The target is a GNAT family acetyltransferase from Monoglobus pectinilyticus: MENKYNIKLAQTDKEIEQIAKCAEITWHDAYDNLLPDGQVDYMIEKYQSFYVLKNDIKNNGYVYYIIQEDDEVIAFCGIRPENDKLFISKIYVDPKYQRKGLATKLFNKVLIEYRDDYKLFYLTVNKNNTKAISAYKSFGFTITDSTKTDIGNNYVMDDYIMTYNN

The starting design is an 80-residue minibinder: MVREVLRYYDLVRAEGVERHGPAFSAAAEAIAADPSLSPEERELAEQIFDWVGLLLAFPEQLGSAKRLRRLVERFERLQR

Modelled complex:
């Protein structure tokens, strides 16, 4: 009834490795049928590998909230404070654990802890990820801009910018 | 007393994690170990302990502990 799914901050190399593993699973599940062959693996290596995640925490102001079961990360949310804005970099749930309210639980944690300190939260999401866009809209985010980023290797990220006003 | 967490935070910032890290962690753990805490107090104490752990694991973030101070202030308000 309860606190089966506790949220904590990622601190150890093992936990960061588990975030990377969860990210790989969720990226392949979400994008294997939406992006060109090879792009998902390229983006995972560039943005979601263990060493990139650890460097982001160490040097770029990121923190990661995680939910674990049996010593595996099953959901996580990355955030990076900016002056008067909070960037939410990732809210991911392992496909096997979807429809259990985990994304909502993570967002509510961030909302409760940070809303009084920041004028808005924002995130980017691929324009074709209609499932994630719908979930963010249900949290109260709105599409406020778009951006197209050349990420090398002839790949692009074509994203909406979505914003939650506090 | 939860204010000890902030005292050790200041000491860790000034004199280093190696010297004061164990005491910083112990101060936060002592708060979380109090059996008399209400559920709300326990959740805040666990968050404080969790943030102390993050700051010790990643000392590069010690300069941005606004979150830790806010958690301690919220805990104090619950204790009156």
């Amino acid at each position: 009834m309860e606190n089966k799914y506790n949220i904590k901050l990622a601190q150890t190399d093992k936990e960061i490795e588990q975030i990377a593993k969860c990210a790989e699973i969720t990226w392949h599940d979400a994008y294997d049928n939406l992006l060109p062959d090879g792009q998902v693996d390229y983006m995972i290596e560039k943005y979601q590998s263990f060493y990139v995640l650890k460097n982001d925490i160490k040097n770029n102001g990121y923190v990661y909230y995680i939910i674990q079961e049996d010593d595996e990360v099953i959901a996580f949310c990355g955030i990076r404070p900016e002056n008067d804005k909070l960037f939410i970099s990732k809210i991911y749930v392992d496909p096997k654990y979807q429809r259990k309210g985990l994304a909502t639980k993570l967002f509510n944690k961030v909302l409760i802890e940070y809303r009084d300190d920041y004028k808005l939260f924002y995130l980017t999401v691929n324009k074709n990820n209609t499932k994630a866009i719908s979930a963010y809209k249900s949290f109260g985010f709105t599409i406020t801009d778009s951006t197209k980023t050349d990420i090398g290797n002839n790949y692009v990220m074509d994203d909406y910018i979505m914003t939650y006003n506090n | 007393m939860v204010r000890e967490v902030l005292r050790y935070y200041d000491l860790v910032r000034a004199e280093g994690v190696e010297r004061h890290g164990p005491a910083f962690s112990a101060a936060a753990e002592a708060i979380a170990a109090d059996p008399s805490l209400s559920p709300e107090e326990r959740e805040l104490a666990e968050q404080i302990f969790d943030w102390v752990g993050l700051l010790l694991a990643f000392p590069e973030q010690l300069g941005s502990a606004k979150r830790l101070r806010r958690l301690v202030e919220r805990f104090e308000r619950l204790q009156r």

All structures and binding outcomes here are computed, and none has been measured.

The site has nonpolar, polar and charged parts. Target L9 and V63 meet W51 and L54 of binder helix 3, while binder D50 hydrogen-bonds to target L9 and Q11. In the binder's next loop, F58 and Q61 sit around target I57. From binder helix 4, R67 and R70 form salt bridges with target D117. Each step alters the best design so far, called the parent sequence.

## Step 1: D50S, F58M, R70P

Binder D50 touches target K8, L9 and Q11, F58 lies against target Q11, I16, K54, I57 and K58, and R70 pairs with target D117. What is the predicted effect of D50S, F58M and R70P on binding?

Negative, and strongly so. The variant cannot be placed reliably on the target. Proline may disrupt helix 4 as well as removing a charge, but any of the changes could contribute.

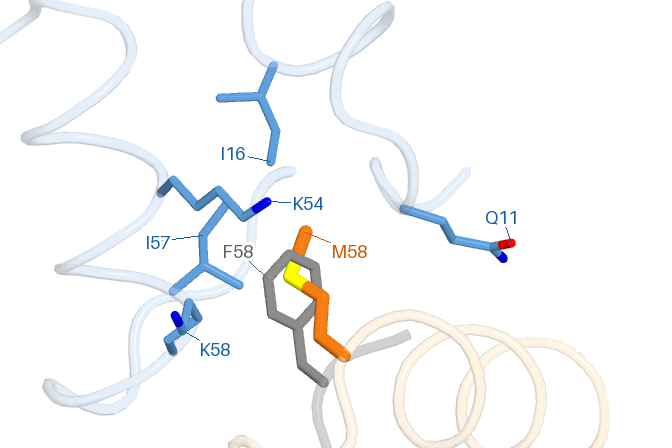
F58M is shown with the old side chain in gray, the new one in orange, and target Q11, I16, K54, I57 and K58 in blue. Dashes in these pictures mark polar contacts in a single prediction; the discussion ignores those that don't recur across predictions.

## Step 2: L62P

Binder L62 is a loop residue with no steady target contact. Would L62P be expected to strengthen the binder's grip?

Yes, predicted binding improves, and L62P joins the parent sequence. P62 rests against target N59 and G61. Elsewhere, binder R74 gains a salt bridge to target D117, E43 approaches the like-charged target E113, and D50 loses its contact with target K8 and its backbone hydrogen bonds. Proline restricts the backbone, so it may hold the loop in a shape that suits the site.

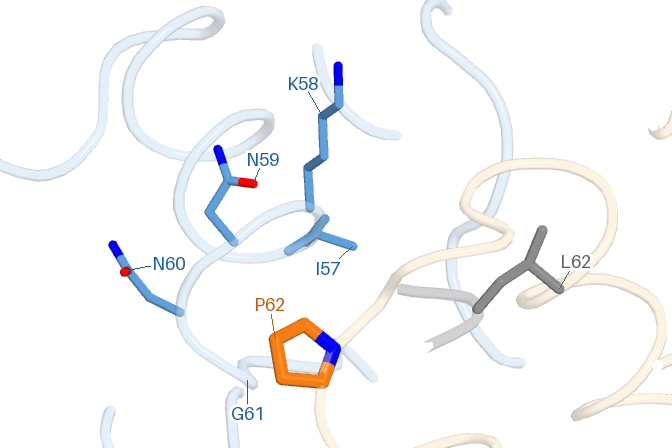
L62P is shown near target N59 and G61, with the old binder laid onto the new pose.

## Step 3: L54G, R67S, R70W

Binder L54 contacts target V63. R67 hydrogen-bonds to the backbone of target E113, leans on target Y114 and, like R70, pairs with target D117. Is the combination of L54G, R67S and R70W predicted to be beneficial, detrimental or neutral?

Highly detrimental. No dependable binding arrangement emerges, plausibly because nonpolar packing and charge pairing are stripped away together.

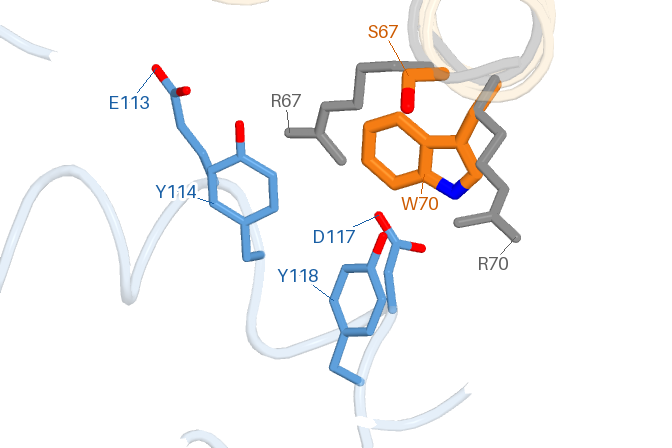
R67S and R70W appear near target E113, Y114 and D117, with the variant laid onto the parent's pose.

## Step 4: E43D, F58L, R67I

Binder E43, in helix 3, sits near target E113, F58 lies among target I16, K54, I57 and K58, and R67 engages target E113, Y114 and D117. How do E43D, F58L and R67I affect modelled binding?

Very negatively, and the binder's position becomes uncertain. Leucine lacks the broad aromatic face, and isoleucine cannot make arginine's polar contacts. Either loss could matter.

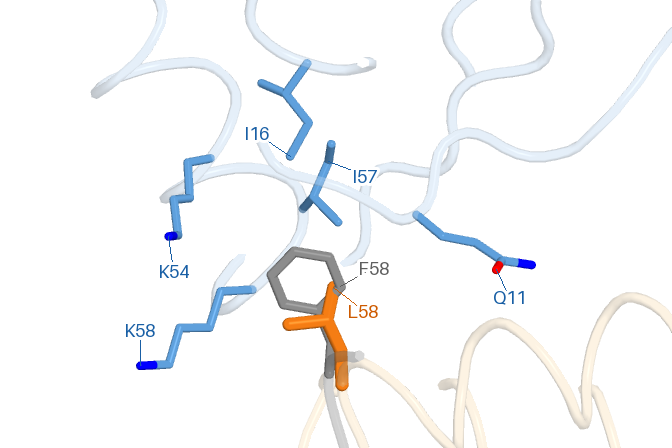
F58L is shown among target Q11, I16, K54, I57 and K58.

## Step 5: R67Q

Binder R67 reaches target Y114, D117 and the backbone of E113. Would R67Q alone tighten the predicted grip?

No, it weakens it. Q67 only grazes those residues, and binder L54 loses contact with target V63. Binder E43 leaves target E113 for a salt bridge with target K109, which does not compensate. Glutamine can still donate hydrogen bonds, so arginine's charge and reach are probably what count.

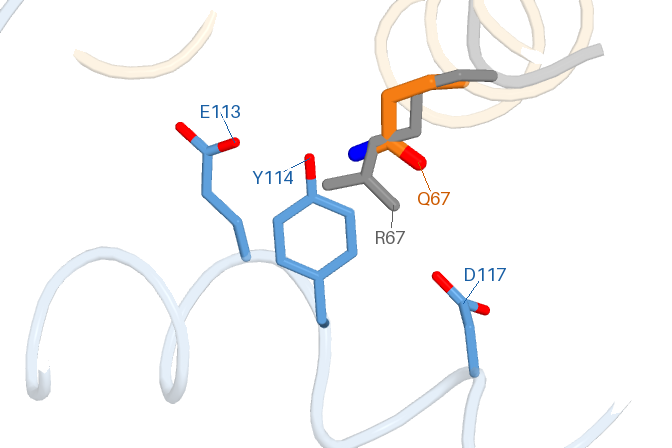
R67Q is shown beside target E113, Y114 and D117.

## Step 6: E43D, F58V, Q61D

Binder E43 neighbors target E113, F58 covers the patch around target I16 and I57, and Q61 hydrogen-bonds to the backbone of target I57 and Y62. Which label fits the prediction for E43D, F58V and Q61D: beneficial, detrimental or neutral?

Detrimental, by a wide margin. No trustworthy complex is obtained. Valine may be too small for the patch, and aspartate cannot donate hydrogen bonds to backbone carbonyls, though the effects cannot be separated.

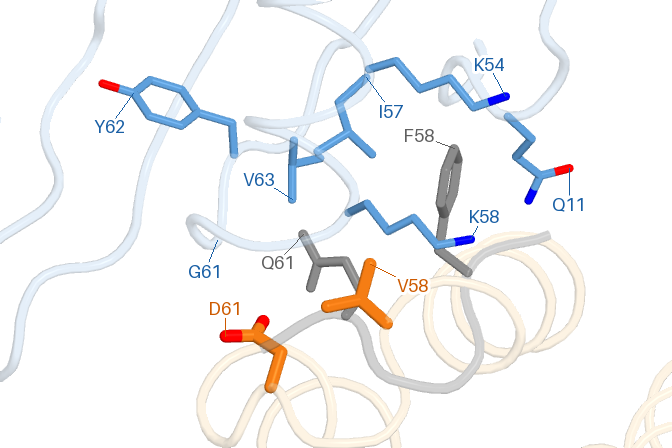
F58V and Q61D are shown with target K54, I57, K58 and Y62.

## Step 7: L54M, Q61N, R70G

Binder L54 meets target V63, Q61 holds the backbone of target I57 and Y62, and R70 pairs with target D117. What is the computed effect of L54M, Q61N and R70G?

Negative. N61 keeps the backbone hydrogen bonds but no longer packs against target I57, M54 only skims the surface around target L9 and V63, and G70 makes no lasting contact. Binder D50 also loses target L9, while R67 gains a salt bridge to target E113. Looser packing and the missing arginine likely outweigh that gain.

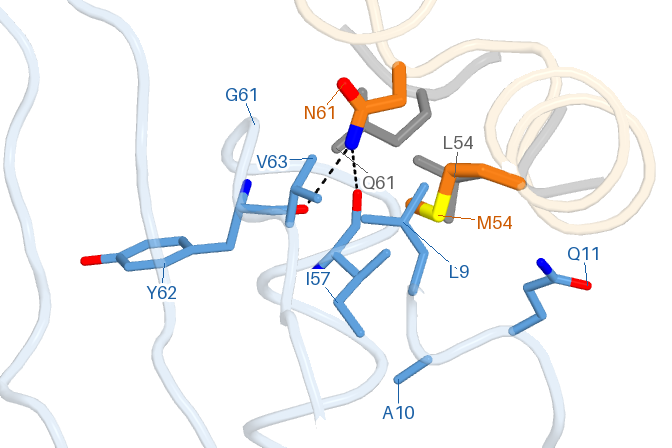
Q61N and L54M are shown with target L9, I57, Y62 and V63.

## Step 8: V12I, I31L, A57N

Binder V12 in helix 1 and I31 in helix 2 have no steady target contact, while A57 in helix 3 touches target Q11. Would V12I, I31L and A57N strengthen predicted binding?

Yes, and all three enter the parent sequence. N57 still touches target Q11, and I12 and L31 remain off the interface, so the contacts do not explain the gain. A more polar neighbor for Q11 and better packing within the binder are both possibilities.

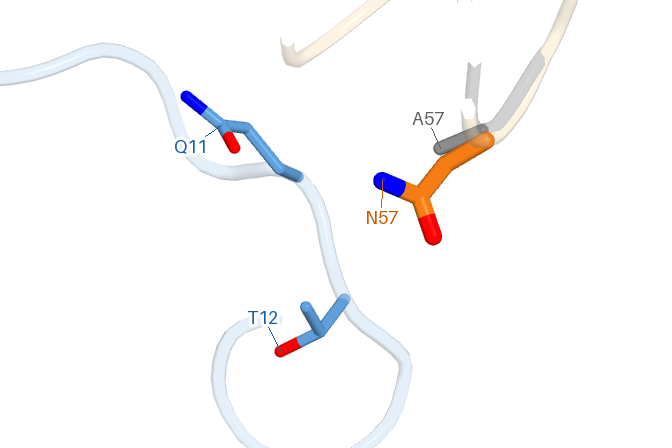
A57N is shown beside target Q11 and T12.

## Step 9: P62F

Binder P62 rests against target N59. Should we expect P62F to be beneficial, detrimental or neutral?

Detrimental, in the prediction. Despite its size, F62 finds no stable contact, just as the original leucine found none. This suggests that proline's shape matters more here than nonpolar bulk.

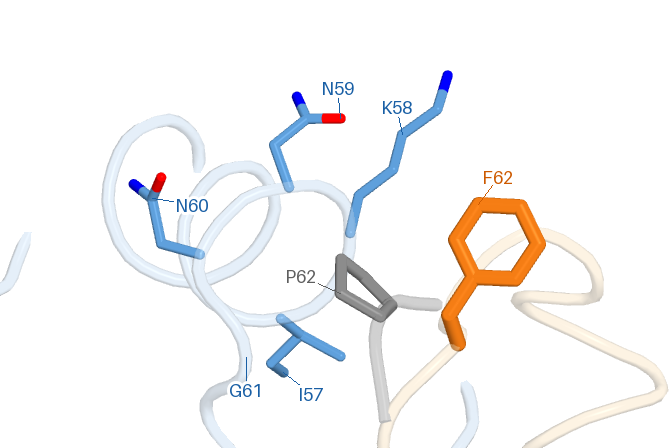
P62F is shown near target N59, N60 and G61.

## Step 10: E43R

Binder E43 places a negative charge close to target E113. What does reversing it with E43R do to predicted binding?

The effect is neutral, and the parent sequence stays. R43 brushes target I112 and forms no salt bridge. The apparent repulsion probably costs little, perhaps because water screens it.

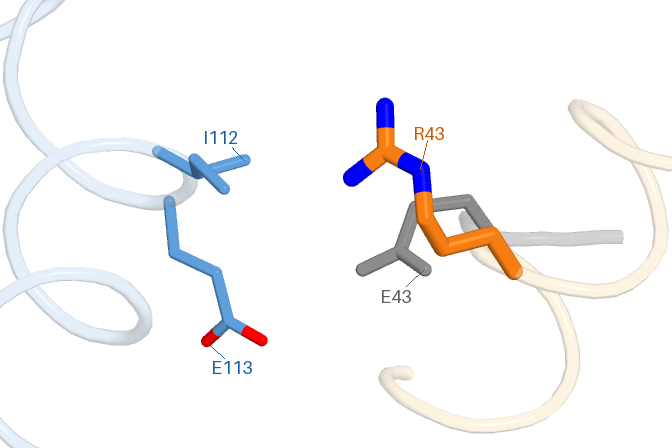
E43R is shown beside target I112 and E113.

## Step 11: E43Q, L54D, R74L

Binder E43 lies near target E113, L54 now contacts target L9 and V63, and R74 in helix 4 pairs with target D117. Would E43Q, L54D and R74L firm up the modelled grip?

No, they weaken it greatly, leaving no well-defined bound position. L54D is a likely cause, since burying a charge against nonpolar side chains is costly, but it is not tested alone.

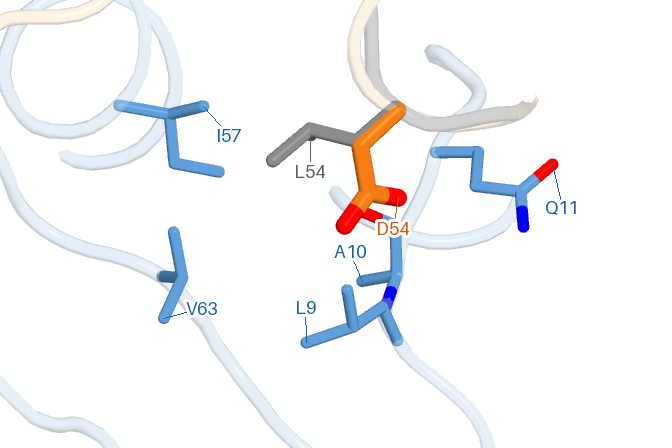
L54D appears near target L9, I57 and V63, with the variant laid onto the parent's pose.

## Step 12: G53S

Binder G53, in helix 3, makes only glancing contact with target Q11. Is G53S computed to be beneficial, detrimental or neutral?

Detrimental. S53 touches Q11 just as lightly, and binder L54 gains contact with that same target residue. The contacts give no clear reason, although even a small side chain might disturb how the helix seats.

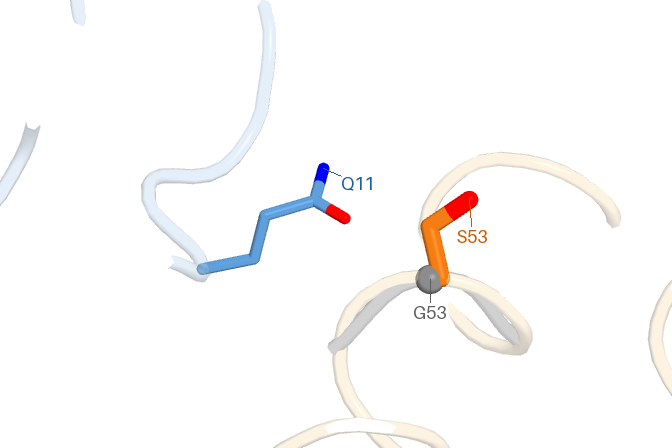
G53S is shown next to target Q11.

## Step 13: Q61E, P62D, R70E

Binder Q61 bonds to the backbone of target I57 and Y62, P62 touches target N59, and R70 pairs with target D117. What effect on binding is predicted for Q61E, P62D and R70E?

A strongly negative one. E61 loses the hydrogen bonds and merely grazes target I57 and K58, D62 has no steady partner, and E70 faces the like charge of target D117. Losing a hydrogen-bond donor, loosening the loop and adding repulsion may all contribute.

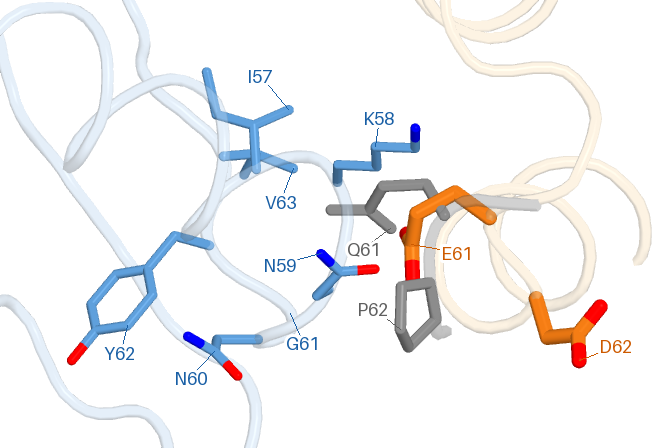
Q61E and P62D are shown with target I57, K58, N59 and Y62.

## Step 14: N57H

Binder N57 lies against target Q11. Would N57H strengthen the predicted hold?

No, it stays roughly where it was, and N57 is kept. H57 contacts both target Q11 and T12. The position seems to have room for a ring, but the added contact brings no clear benefit.

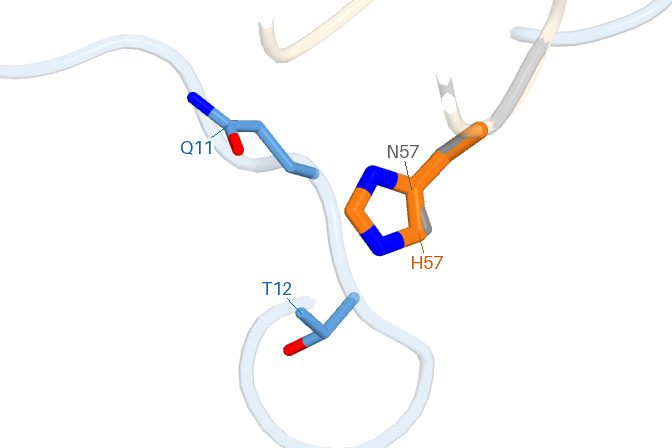
N57H is shown beside target Q11 and T12.

## Step 15: D50I, E60W, P62D

Binder D50 now contacts target K8 and L9, loop residue E60 brushes target K58, and P62 meets target N59. Are D50I, E60W and P62D together predicted to be beneficial, detrimental or neutral?

Severely detrimental. The binder adopts a different pose, where I50 only skims target L9, Q11 and V63, W60 grazes target N83, and the backbone of D62 hydrogen-bonds to that residue. Losing the proline may contribute, as in step 9, and the added nonpolar side chains find no snug fit.

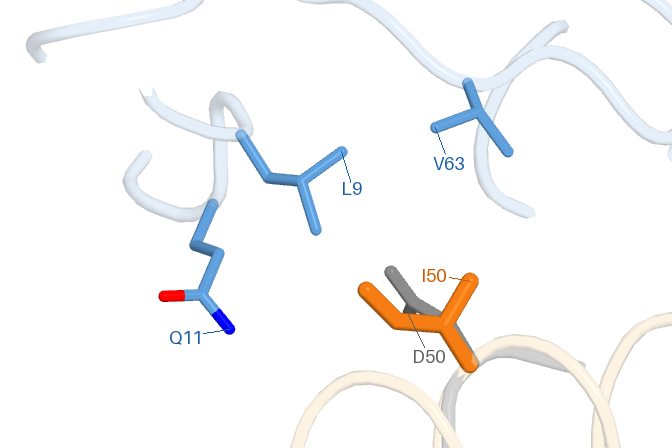
D50I appears near target L9, Q11 and V63, with the old binder laid onto the new pose.

## Step 16: R74H

Binder R74 forms a salt bridge with target D117. How does R74H affect computed binding?

Neutral, so the parent sequence is retained. H74 makes no steady contact, and binder R70 loses its packing against target D117 while keeping its salt bridge. Binder R67 and R70 probably supply enough positive charge there.

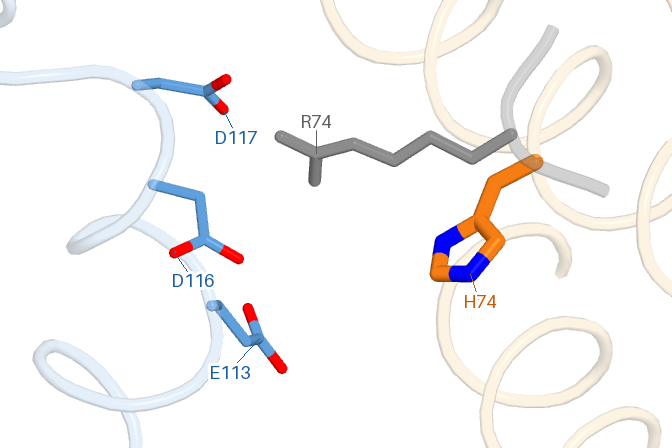
R74H is shown with target E113, D116 and D117.

## Step 17: F24M, Q47F, N57D

Binder F24, in helix 2, has no steady target contact. In helix 3, Q47 touches target E113 and N57 touches target Q11. Would F24M, Q47F and N57D improve the predicted grip?

No, it becomes much weaker, and the binder cannot be positioned with confidence. F47 may suit an acidic neighbor poorly, M24 may unsettle the fold, and D57 adds a charge at the interface. Their shares remain unknown.

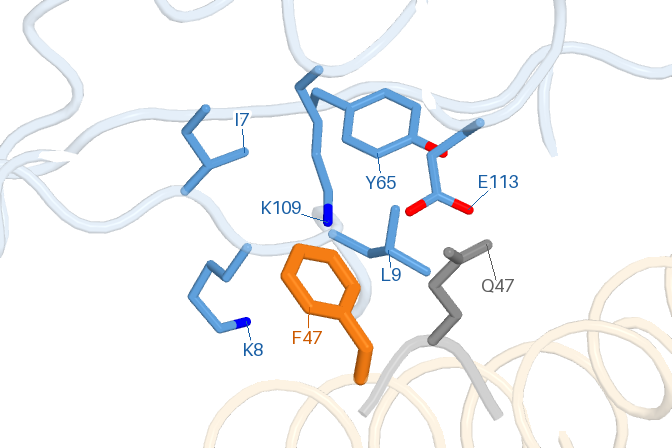
Q47F is shown with target L9, Y65, K109 and E113.

## What the target wants

The best design comes from step 8 and carries V12I, I31L, A57N and L62P: MVREVLRYYDLIRAEGVERHGPAFSAAAEALAADPSLSPEERELAEQIFDWVGLLLNFPEQPGSAKRLRRLVERFERLQR

It is predicted to bind far better than the starting design, and its interface is modelled with confidence.

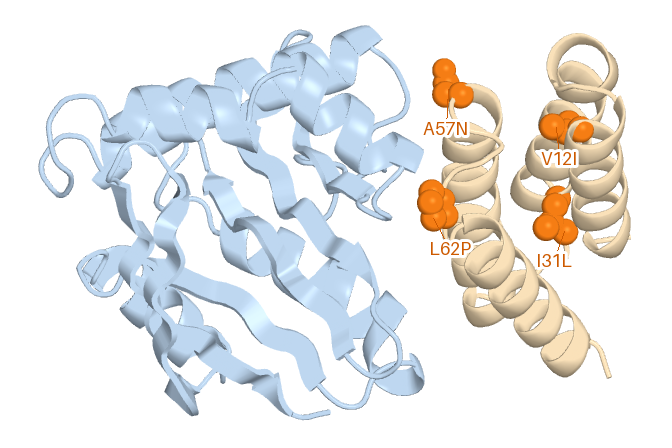
The final complex shows the target in pale blue and the binder in pale orange, with the side chains from V12I, I31L, A57N and L62P as orange spheres.

The predictions favor a nonpolar center, with binder W51 and L54 on target L9 and V63, and aromatic F58 against target I16, K54, I57 and K58. Beside it, binder D50 contacts target K8 and L9, and Q61 offers an amide to the backbone of target I57 and Y62. W51 is never varied and the others change only in combinations, so their individual importance is inferred.

Single changes give firmer support to proline at binder position 62, glycine at 53, and arginine at 67, which reaches target E113, Y114 and D117. Binder R70 appears to reinforce that charge pairing. There is more freedom at binder position 43, which tolerates arginine, and at 57 and 74, which tolerate histidine.

The predictions disfavor swapping binder P62 for a bulky nonpolar residue, enlarging G53 to serine, or removing the charge of R67. They also disfavor combinations that replace L54, shrink F58, give up R70, or put acidic side chains at binder positions 61 and 62.